Reading a nanobody interface, mutation by mutation

The starting design is a nanobody whose CDR3 loop lies alongside a strand of its target, a phage-related protein from Xanthomonadaceae, while CDR2 reaches across to a helix.

Target sequence: MPMTAQKVVAFRLTDAAAKRLMSKIADNSANVIFTEHAVKQMKKRKITRTQVIDCLKKGRIVESPFLDRYGMWKVTVERYSCGETIGCGVAIDNSRIRNIVITAFRASRS

Starting nanobody: QVQLVESGGGLVQAGGSLRLSCAASERTSNIANMGWFRQAPGKEREFVAAINLYIEATDYADSVKGRFTISRDNNKNTISLQMNSLKPEDTAVYYCAALRSLKLDIYLEDFEHWGQGTQVTVSS

Predicted structure:
Amino acid sequence: MPMTAQKVVAFRLTDAAAKRLMSKIADNSANVIFTEHAVKQMKKRKITRTQVIDCLKKGRIVESPFLDRYGMWKVTVERYSCGETIGCGVAIDNSRIRNIVITAFRASRS
Amino acid sequence: QVQLVESGGGLVQAGGSLRLSCAASERTSNIANMGWFRQAPGKEREFVAAINLYIEATDYADSVKGRFTISRDNNKNTISLQMNSLKPEDTAVYYCAALRSLKLDIYLEDFEHWGQGTQVTVSS
Repeated sequence: MPMTAQKVVAFRLTDAAAKRLMSKIADNSANVIFTEHAVKQMKKRKITRTQVIDCLKKGRIVESPFLDRYGMWKVTVERYSCGETIGCGVAIDNSRIRNIVITAFRASRS
Repeated sequence: QVQLVESGGGLVQAGGSLRLSCAASERTSNIANMGWFRQAPGKEREFVAAINLYIEATDYADSVKGRFTISRDNNKNTISLQMNSLKPEDTAVYYCAALRSLKLDIYLEDFEHWGQGTQVTVSS
């Protein structure tokens, strides 16, 4: 019989837990990492880092977290503020405490 | 350097209750996961309960579900284990453990820091 490493805890990442985790991580902006793709989208669409960080802290989840093949939790959040809605595609690095902003976009008027 | 200090162990009659506490040192660390383990004489150390301090999630060994409650005290990096309806088979040395990494699937060997343990003895 194979002996495997003994897993003792398995926590589930619900929408509520993901929202708390993203917000907590974003309290330290050094833990918010922007991909080259995200930076290009932000520049083109005139989305600021402050708007993205506000989205991470106060936004609502519009696509629930799922675990990708690289072991990171992917989630999409949106934030309405001052007449506009911006959204972010975020990877939460499970092995490090970091929000990786993969995409940034302007959402339809809602 | 995280130092863990357990308190609250002792002798209690079967059916009784006991509350353990574990404080992480103020020399501070970003501890993401904390838990309780126990070891009875002649047995391997076994998982009792864990809490993820970032997502406020808990997990329990089947043998203690419904009887034990892990919680975060008002002090950050301080956790408690409320043990109700104690049985003689709960007799063990109870250890507090901590892990800085934000992991959701955690293995015994992932825990980086351990307390010295506190004895819990449940008499029939």

Numbering is sequential along each chain, not an antibody scheme, and residues belong to the binder unless marked as the target's. In CDR3, L104, I106 and L108 form backbone hydrogen bonds with the target's Q6 to F11 stretch. In CDR2, N52, A57 and D59 gather around target F11, while Y54 and I55 meet the helix. Framework residues F37 and F47 cover target V8.

Every structure here is modelled, and every effect on binding is a computational judgment of that model rather than a measurement. Each candidate is compared with the template, the best design so far.

What does S to G at position 101, in CDR3, do?

Prediction: Computed binding goes up, and G101 enters the template. The serine's hydrogen bond to the backbone of target S95 disappears, and glycine only grazes that area. I55 gains contact with target F11, while F37 and A50 leave the strand. Added flexibility may let the loop settle differently, but the contacts offer no clear explanation.

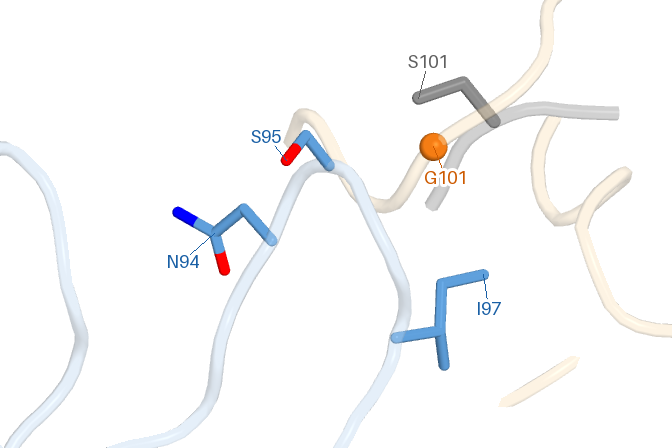
S to G at position 101 is shown with target N94, S95 and I97, the old side chain in gray, the new in orange and the target's residues in blue. These views use one predicted model apiece and draw its polar contacts as dashes; only those that persist from model to model count as bonds in the text.

What about G to K at the same position?

Prediction: Lysine is predicted to improve binding and is kept. It has no stable contact with the target, so the effect may be indirect. F37 and A50 return to the strand, while Y54 loses target L21 and I97, and I55 loses target F11.

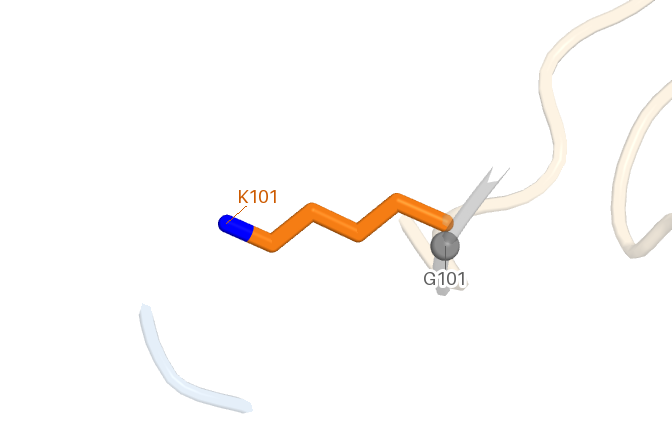
G to K at position 101 is shown with the old binder laid onto the new pose.

How does A to S at position 57, in CDR2, fare?

Prediction: The mutation is predicted to be deleterious, so A57 stays. Both side chains rest against target F11, but I55, D59 and L104 lose packing against target R20, A10 and L21, respectively. In this template, the added hydroxyl may nudge its neighbours out of place.

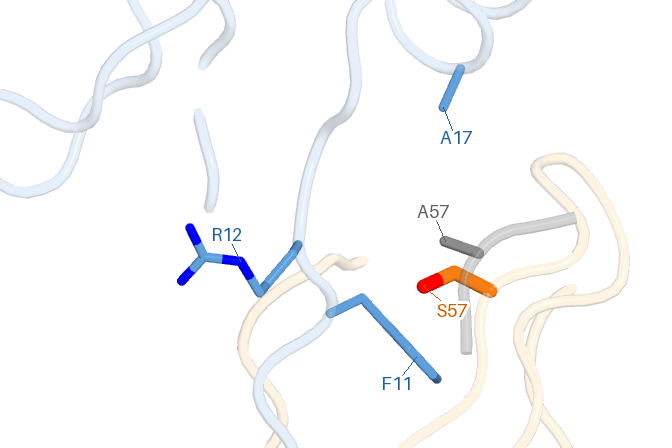
A to S at position 57 appears beside target F11, R12 and A17.

What follows from Y to P at position 54 and E to Q at 56, in CDR2, with L to F at 108 in CDR3?

Prediction: Together they are predicted to stabilize the complex, and all three carry forward. The positions keep their respective partners, target K24, R20 and V8, although Q56 gives up the salt bridge to R20. L102 now reaches target K24 too. Proline may stiffen CDR2 usefully, but no single mutation can be credited.

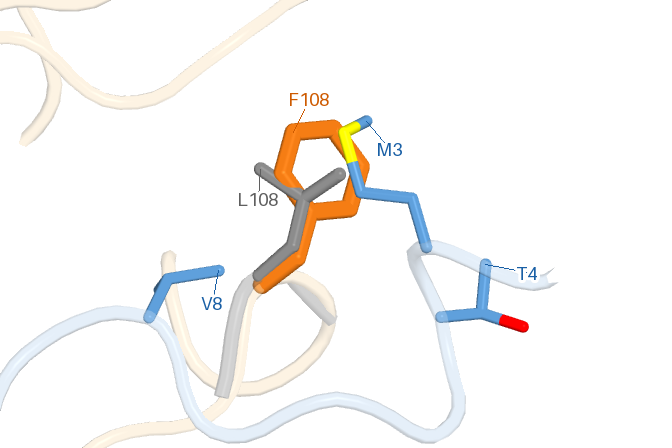
L to F at position 108 is drawn with target M3, T4 and V8.

Suppose CDR3 takes L to D at position 102, L to M at 104, I to Y at 106 and F to H at 108. What then?

Prediction: Computed binding goes down sharply, and the template stands. The candidate cannot be placed reliably on the target. The old side chains cover largely hydrophobic surface, including target V8, V9, L13, L21 and I97. Added charge and altered shapes plausibly suit it poorly, though the four effects cannot be separated.

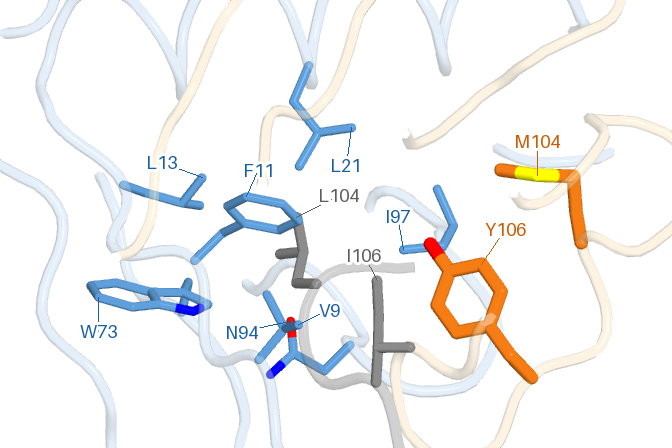
I to Y at position 106 and L to M at 104 are laid onto the template's pose, near target V9, F11, L13 and L21.

Does D to Y at position 59, in CDR2, matter?

Prediction: It is predicted to be neutral and is not adopted. Tyrosine lies against target V9, A10 and F11 as aspartate does, but lacks the hydrogen bond to the A10 backbone. Its broader surface may offset that loss and the packing lost at target K24 and V8.

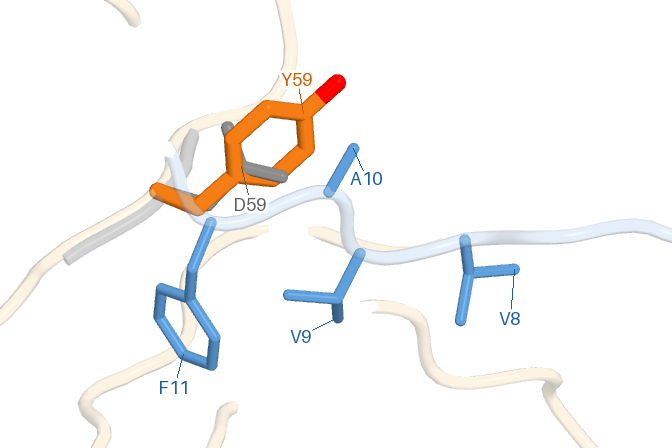
D to Y at position 59 is shown with target V8, V9, A10 and F11.

What happens with K to S at position 101?

Prediction: Computed binding is about unchanged, so K101 remains. Serine only brushes target I97, where lysine has no lasting partner. Elsewhere, L102 gains target L21, while P54 and D59 each lose some packing.

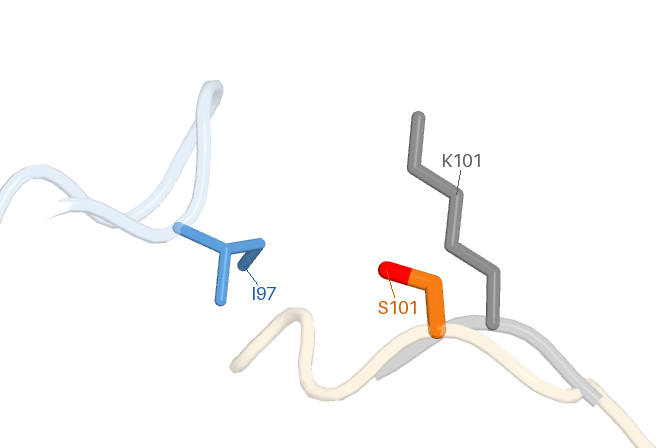
K to S at position 101 appears with target I97.

What if A to S at position 57, T to L at 58, D to Y at 59 and K to S at 101 come together?

Prediction: The combination is predicted to be beneficial and becomes the template. S57 and Y59 keep the packing around target F11, which position 58 hardly touches before or after. L102 gains target L21, and L104 adds a backbone hydrogen bond to target N94, although some strand contacts go. Three of these mutations are predicted to be neutral or deleterious alone, so the gain may come from L58 or from their interplay.

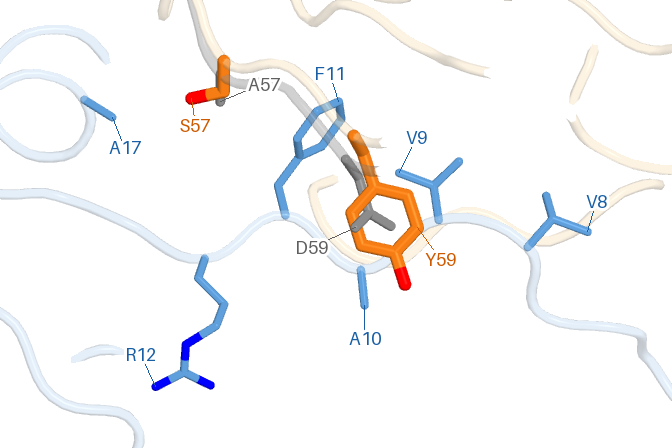
D to Y at position 59 and A to S at 57 are drawn with the target's V8 to R12 stretch and A17.

What is the effect of D to S at position 105, in CDR3?

Prediction: It is predicted to impair binding severely, and D105 is retained. Aspartate forms a salt bridge with target K7 and a hydrogen bond with target N94, whereas the serine candidate has no dependable bound arrangement. A short, uncharged side chain probably cannot link these two target loops in the same way.

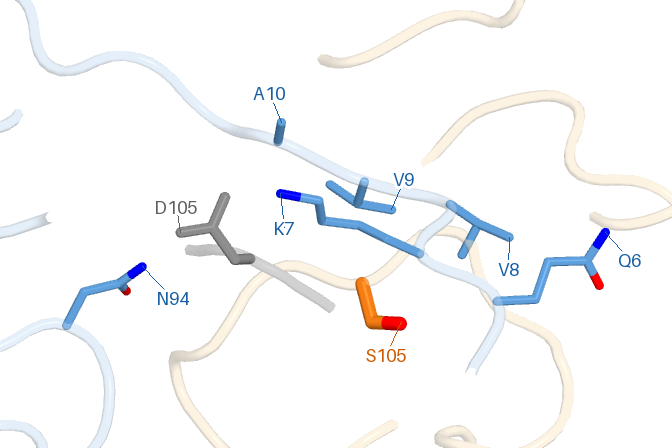
D to S at position 105 is laid onto the template's pose, beside the target's Q6 to A10 stretch and N94.

How about I to Y at position 106 on its own?

Prediction: Computed binding goes far down, so I106 stays. Isoleucine pairs its backbone with target V8 and V9 and rests against V9. With tyrosine, the model finds no convincing placement. Branched isoleucine favors strand geometry, and a large ring may crowd that pairing. This mutation could suffice to explain the earlier CDR3 candidate that contains it.

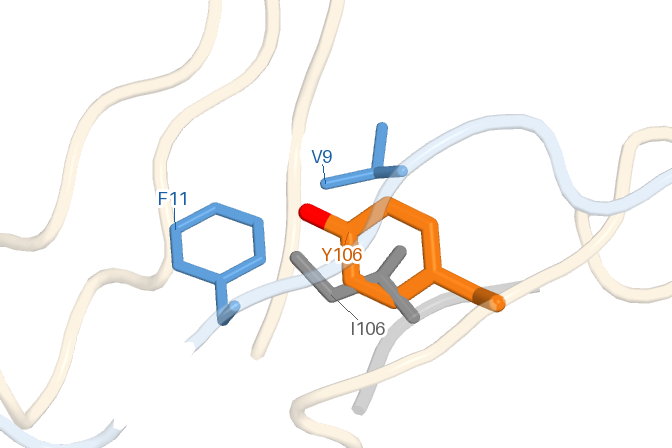
I to Y at position 106 is shown with target V9 and F11.

What does N to F at position 52, in CDR2, bring?

Prediction: It is predicted to destabilize the complex greatly and is dropped. N52 sits against target F11, but the candidate's position on the target is uncertain. Although aromatic rings can stack, there may be too little room here for another.

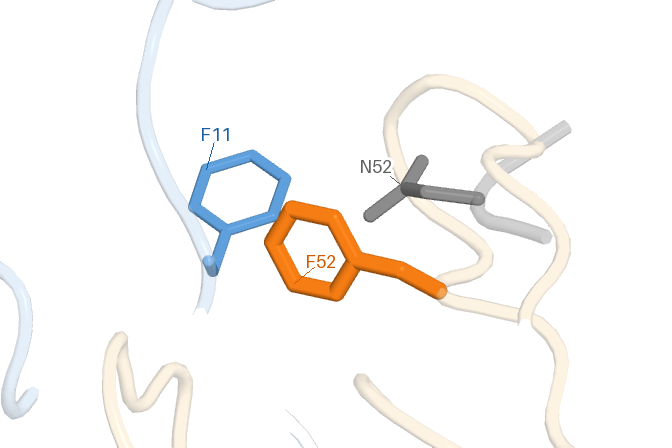
N to F at position 52 appears beside target F11.

And L to P at position 102, in CDR3?

Prediction: Proline is predicted to be strongly deleterious, so leucine stays. P102 still touches target L21 and I97 but no longer reaches target K24, and I55 loses its packing on target R20. Proline's shorter reach and constrained backbone may both contribute.

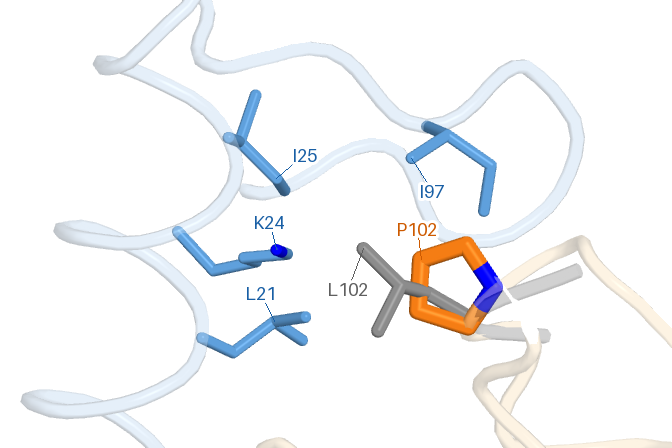
L to P at position 102 is drawn with target L21, K24, I25 and I97.

What comes of N to Q at position 52, S to N at 101, K to V at 103 and D to T at 105?

Prediction: Computed binding goes down steeply, and none is kept. No trustworthy complex emerges. In the template, S101 and K103 only skim the target, while N52 meets target F11 and D105 pairs with target K7. Losing that charge pair is a plausible cause, given the serine result at 105, but it is not isolated here.

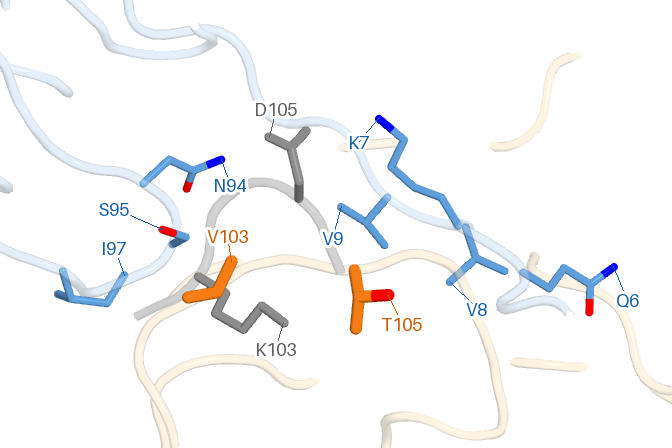
D to T at position 105 and K to V at 103 are laid onto the template's pose, near target K7, V9, N94 and I97.

How does a candidate fare with Q to E at position 56, Y to D at 59, D to G at 105 and F to E at 108?

Prediction: The set is predicted to impair binding greatly and is discarded. E56 regains the salt bridge to target R20, and D59 the hydrogen bond to target A10. However, G105 loses the bonds to target K7 and N94, and the backbone bonds from L104 to target N94 and from position 108 to target Q6 go too. The CDR3 losses seem to outweigh the restored CDR2 bonds.

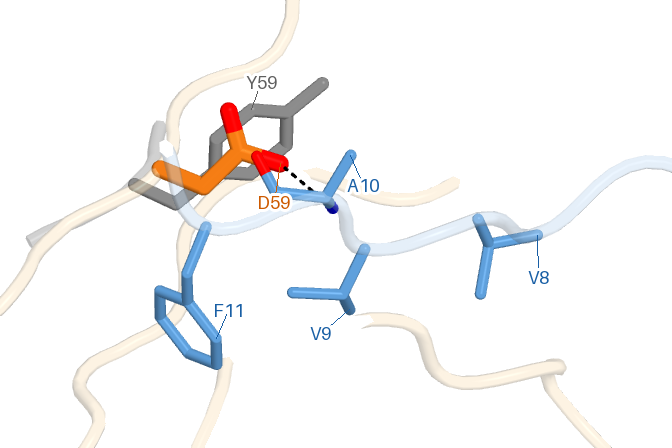
Y to D at position 59 is shown with target V8, V9, A10 and F11.

What about I to L at position 55, L to T at 58, K to P at 103 and F to L at 108?

Prediction: These are predicted to be highly deleterious, leaving the template as it is. The model cannot settle on a binding mode. I55 normally fits against target A17, R20 and L21, so different branching could disturb that fit, or proline could distort CDR3. T58 and L108 are less likely culprits, since both occur in earlier templates.

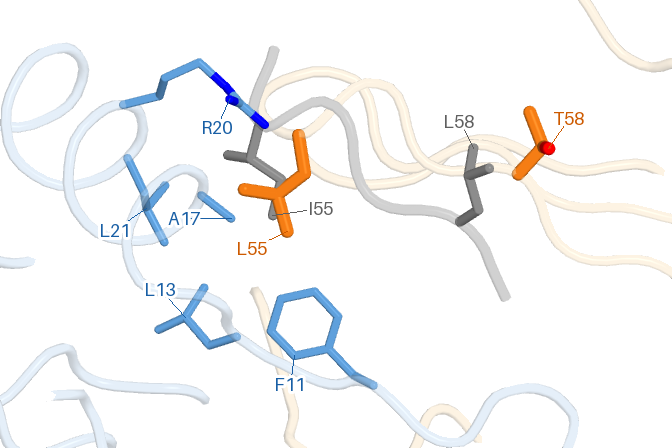
I to L at position 55 and L to T at 58 are laid onto the template's pose, with target F11, L13, A17, R20 and L21.

What results from N to H at position 33, in CDR1, with N to Y at 52, I to Q at 55 and Y to L at 107?

Prediction: They are predicted to destabilize the complex severely, and none carries forward. The new contacts are too uncertain to read. In the template, N33 grazes target F11, N52 lies against it, I55 meets the helix and Y107 covers target A5, Q6 and K7. Several parts of the interface may suffer at once.

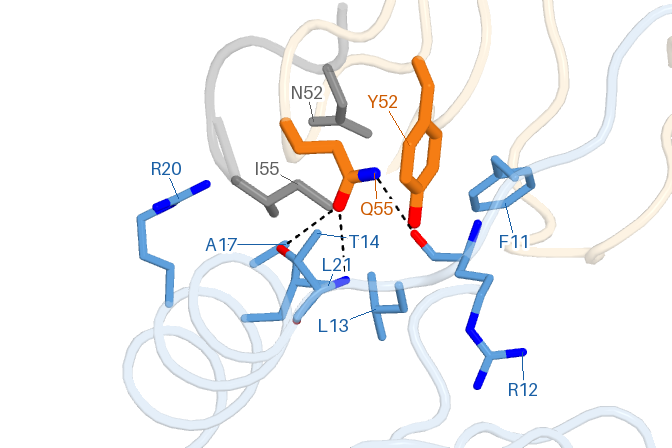
I to Q at position 55 and N to Y at 52 are laid onto the template's pose, near target F11, L13, A17, R20 and L21.

Where does F to V at position 108 lead?

Prediction: Computed binding holds about level, and F108 stays. The backbone hydrogen bond to target Q6 gives way to glancing contact with target Q6 and V8. This end of the paired strand appears tolerant of a smaller hydrophobic residue.

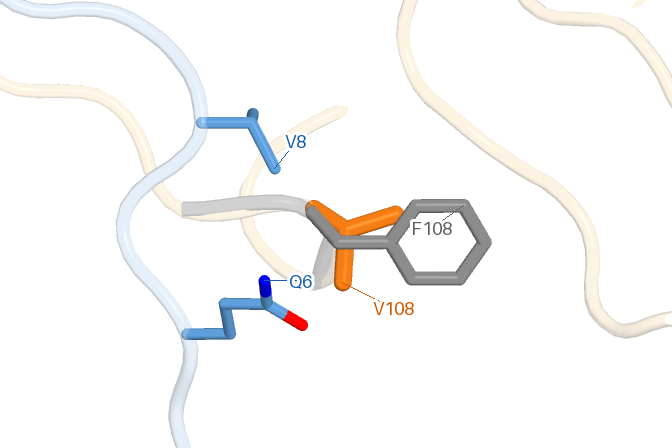
F to V at position 108 appears with target Q6 and V8.

What does S to G at position 101 do in the present template?

Prediction: This time computed binding goes down sharply, so serine is kept. Its faint contact with target I97 vanishes, L102 loses target K24, and L104 loses its bond to target N94. The same mutation is predicted to be beneficial in the starting design, which suggests that the effect of flexibility here depends on the surrounding sequence.

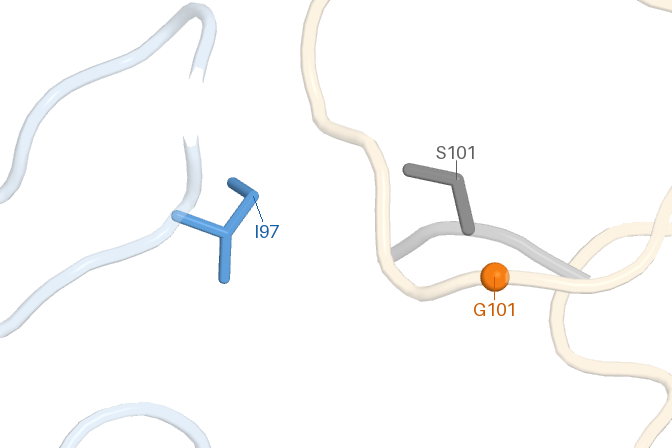
S to G at position 101 is drawn with target I97.

What happens with P to Q at position 54?

Prediction: Glutamine is predicted to impair binding heavily, and proline remains. Either residue touches target K24, but L102 loses its own contact with that lysine. That loss also occurs in the candidate at position 59 that is predicted to be neutral, so it is an incomplete explanation. Proline may help by holding CDR2 in shape.

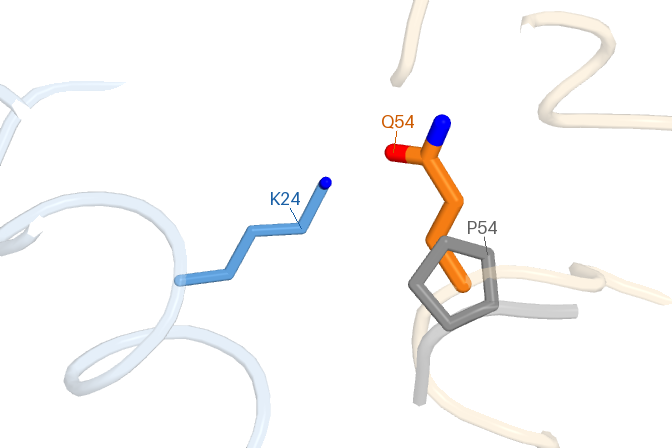
P to Q at position 54 is shown beside target K24.

The best design overall is the template formed by the joint mutations at positions 57, 58, 59 and 101. It differs from the start by P54, Q56, S57, L58, Y59 and F108. Its computed binding is far better, and its interface is modelled with confidence.

Final nanobody: QVQLVESGGGLVQAGGSLRLSCAASERTSNIANMGWFRQAPGKEREFVAAINLPIQSLYYADSVKGRFTISRDNNKNTISLQMNSLKPEDTAVYYCAALRSLKLDIYFEDFEHWGQGTQVTVSS

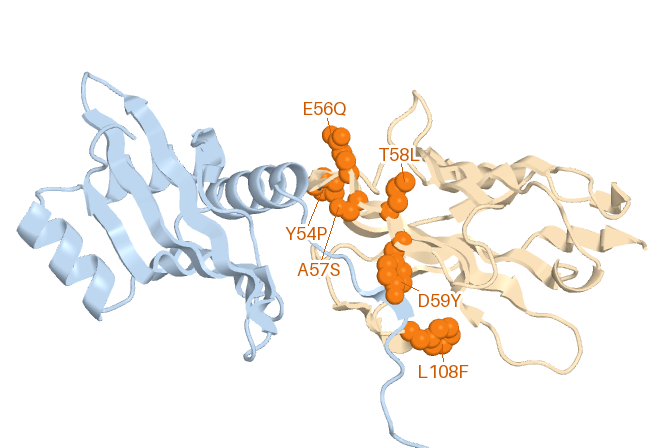
The whole final complex shows the target in pale blue and the binder in pale orange, with side chains that differ from the start as orange spheres.

For this target, the predictions favor a CDR3 that pairs its backbone with the target's Q6 to F11 stretch. They prefer isoleucine at 106 against target V9, and aspartate at 105 between target K7 and N94. Leucines at 102 and 104 cover the hydrophobic surface around target L13, L21 and I97. In CDR2, the predictions favor proline at 54 and hydrophobic I55 against the helix, with compact N52 and the combination of S57, L58 and Y59 near target F11. I55, L104 and Y107 all help carry the interface, though none is tested alone.

Position 108 accepts a smaller hydrophobic residue, and the choice at 101 depends on context. The predictions argue against aromatic bulk at 52 or 106, proline at 102, glutamine at 54 and removing the negative charge at 105.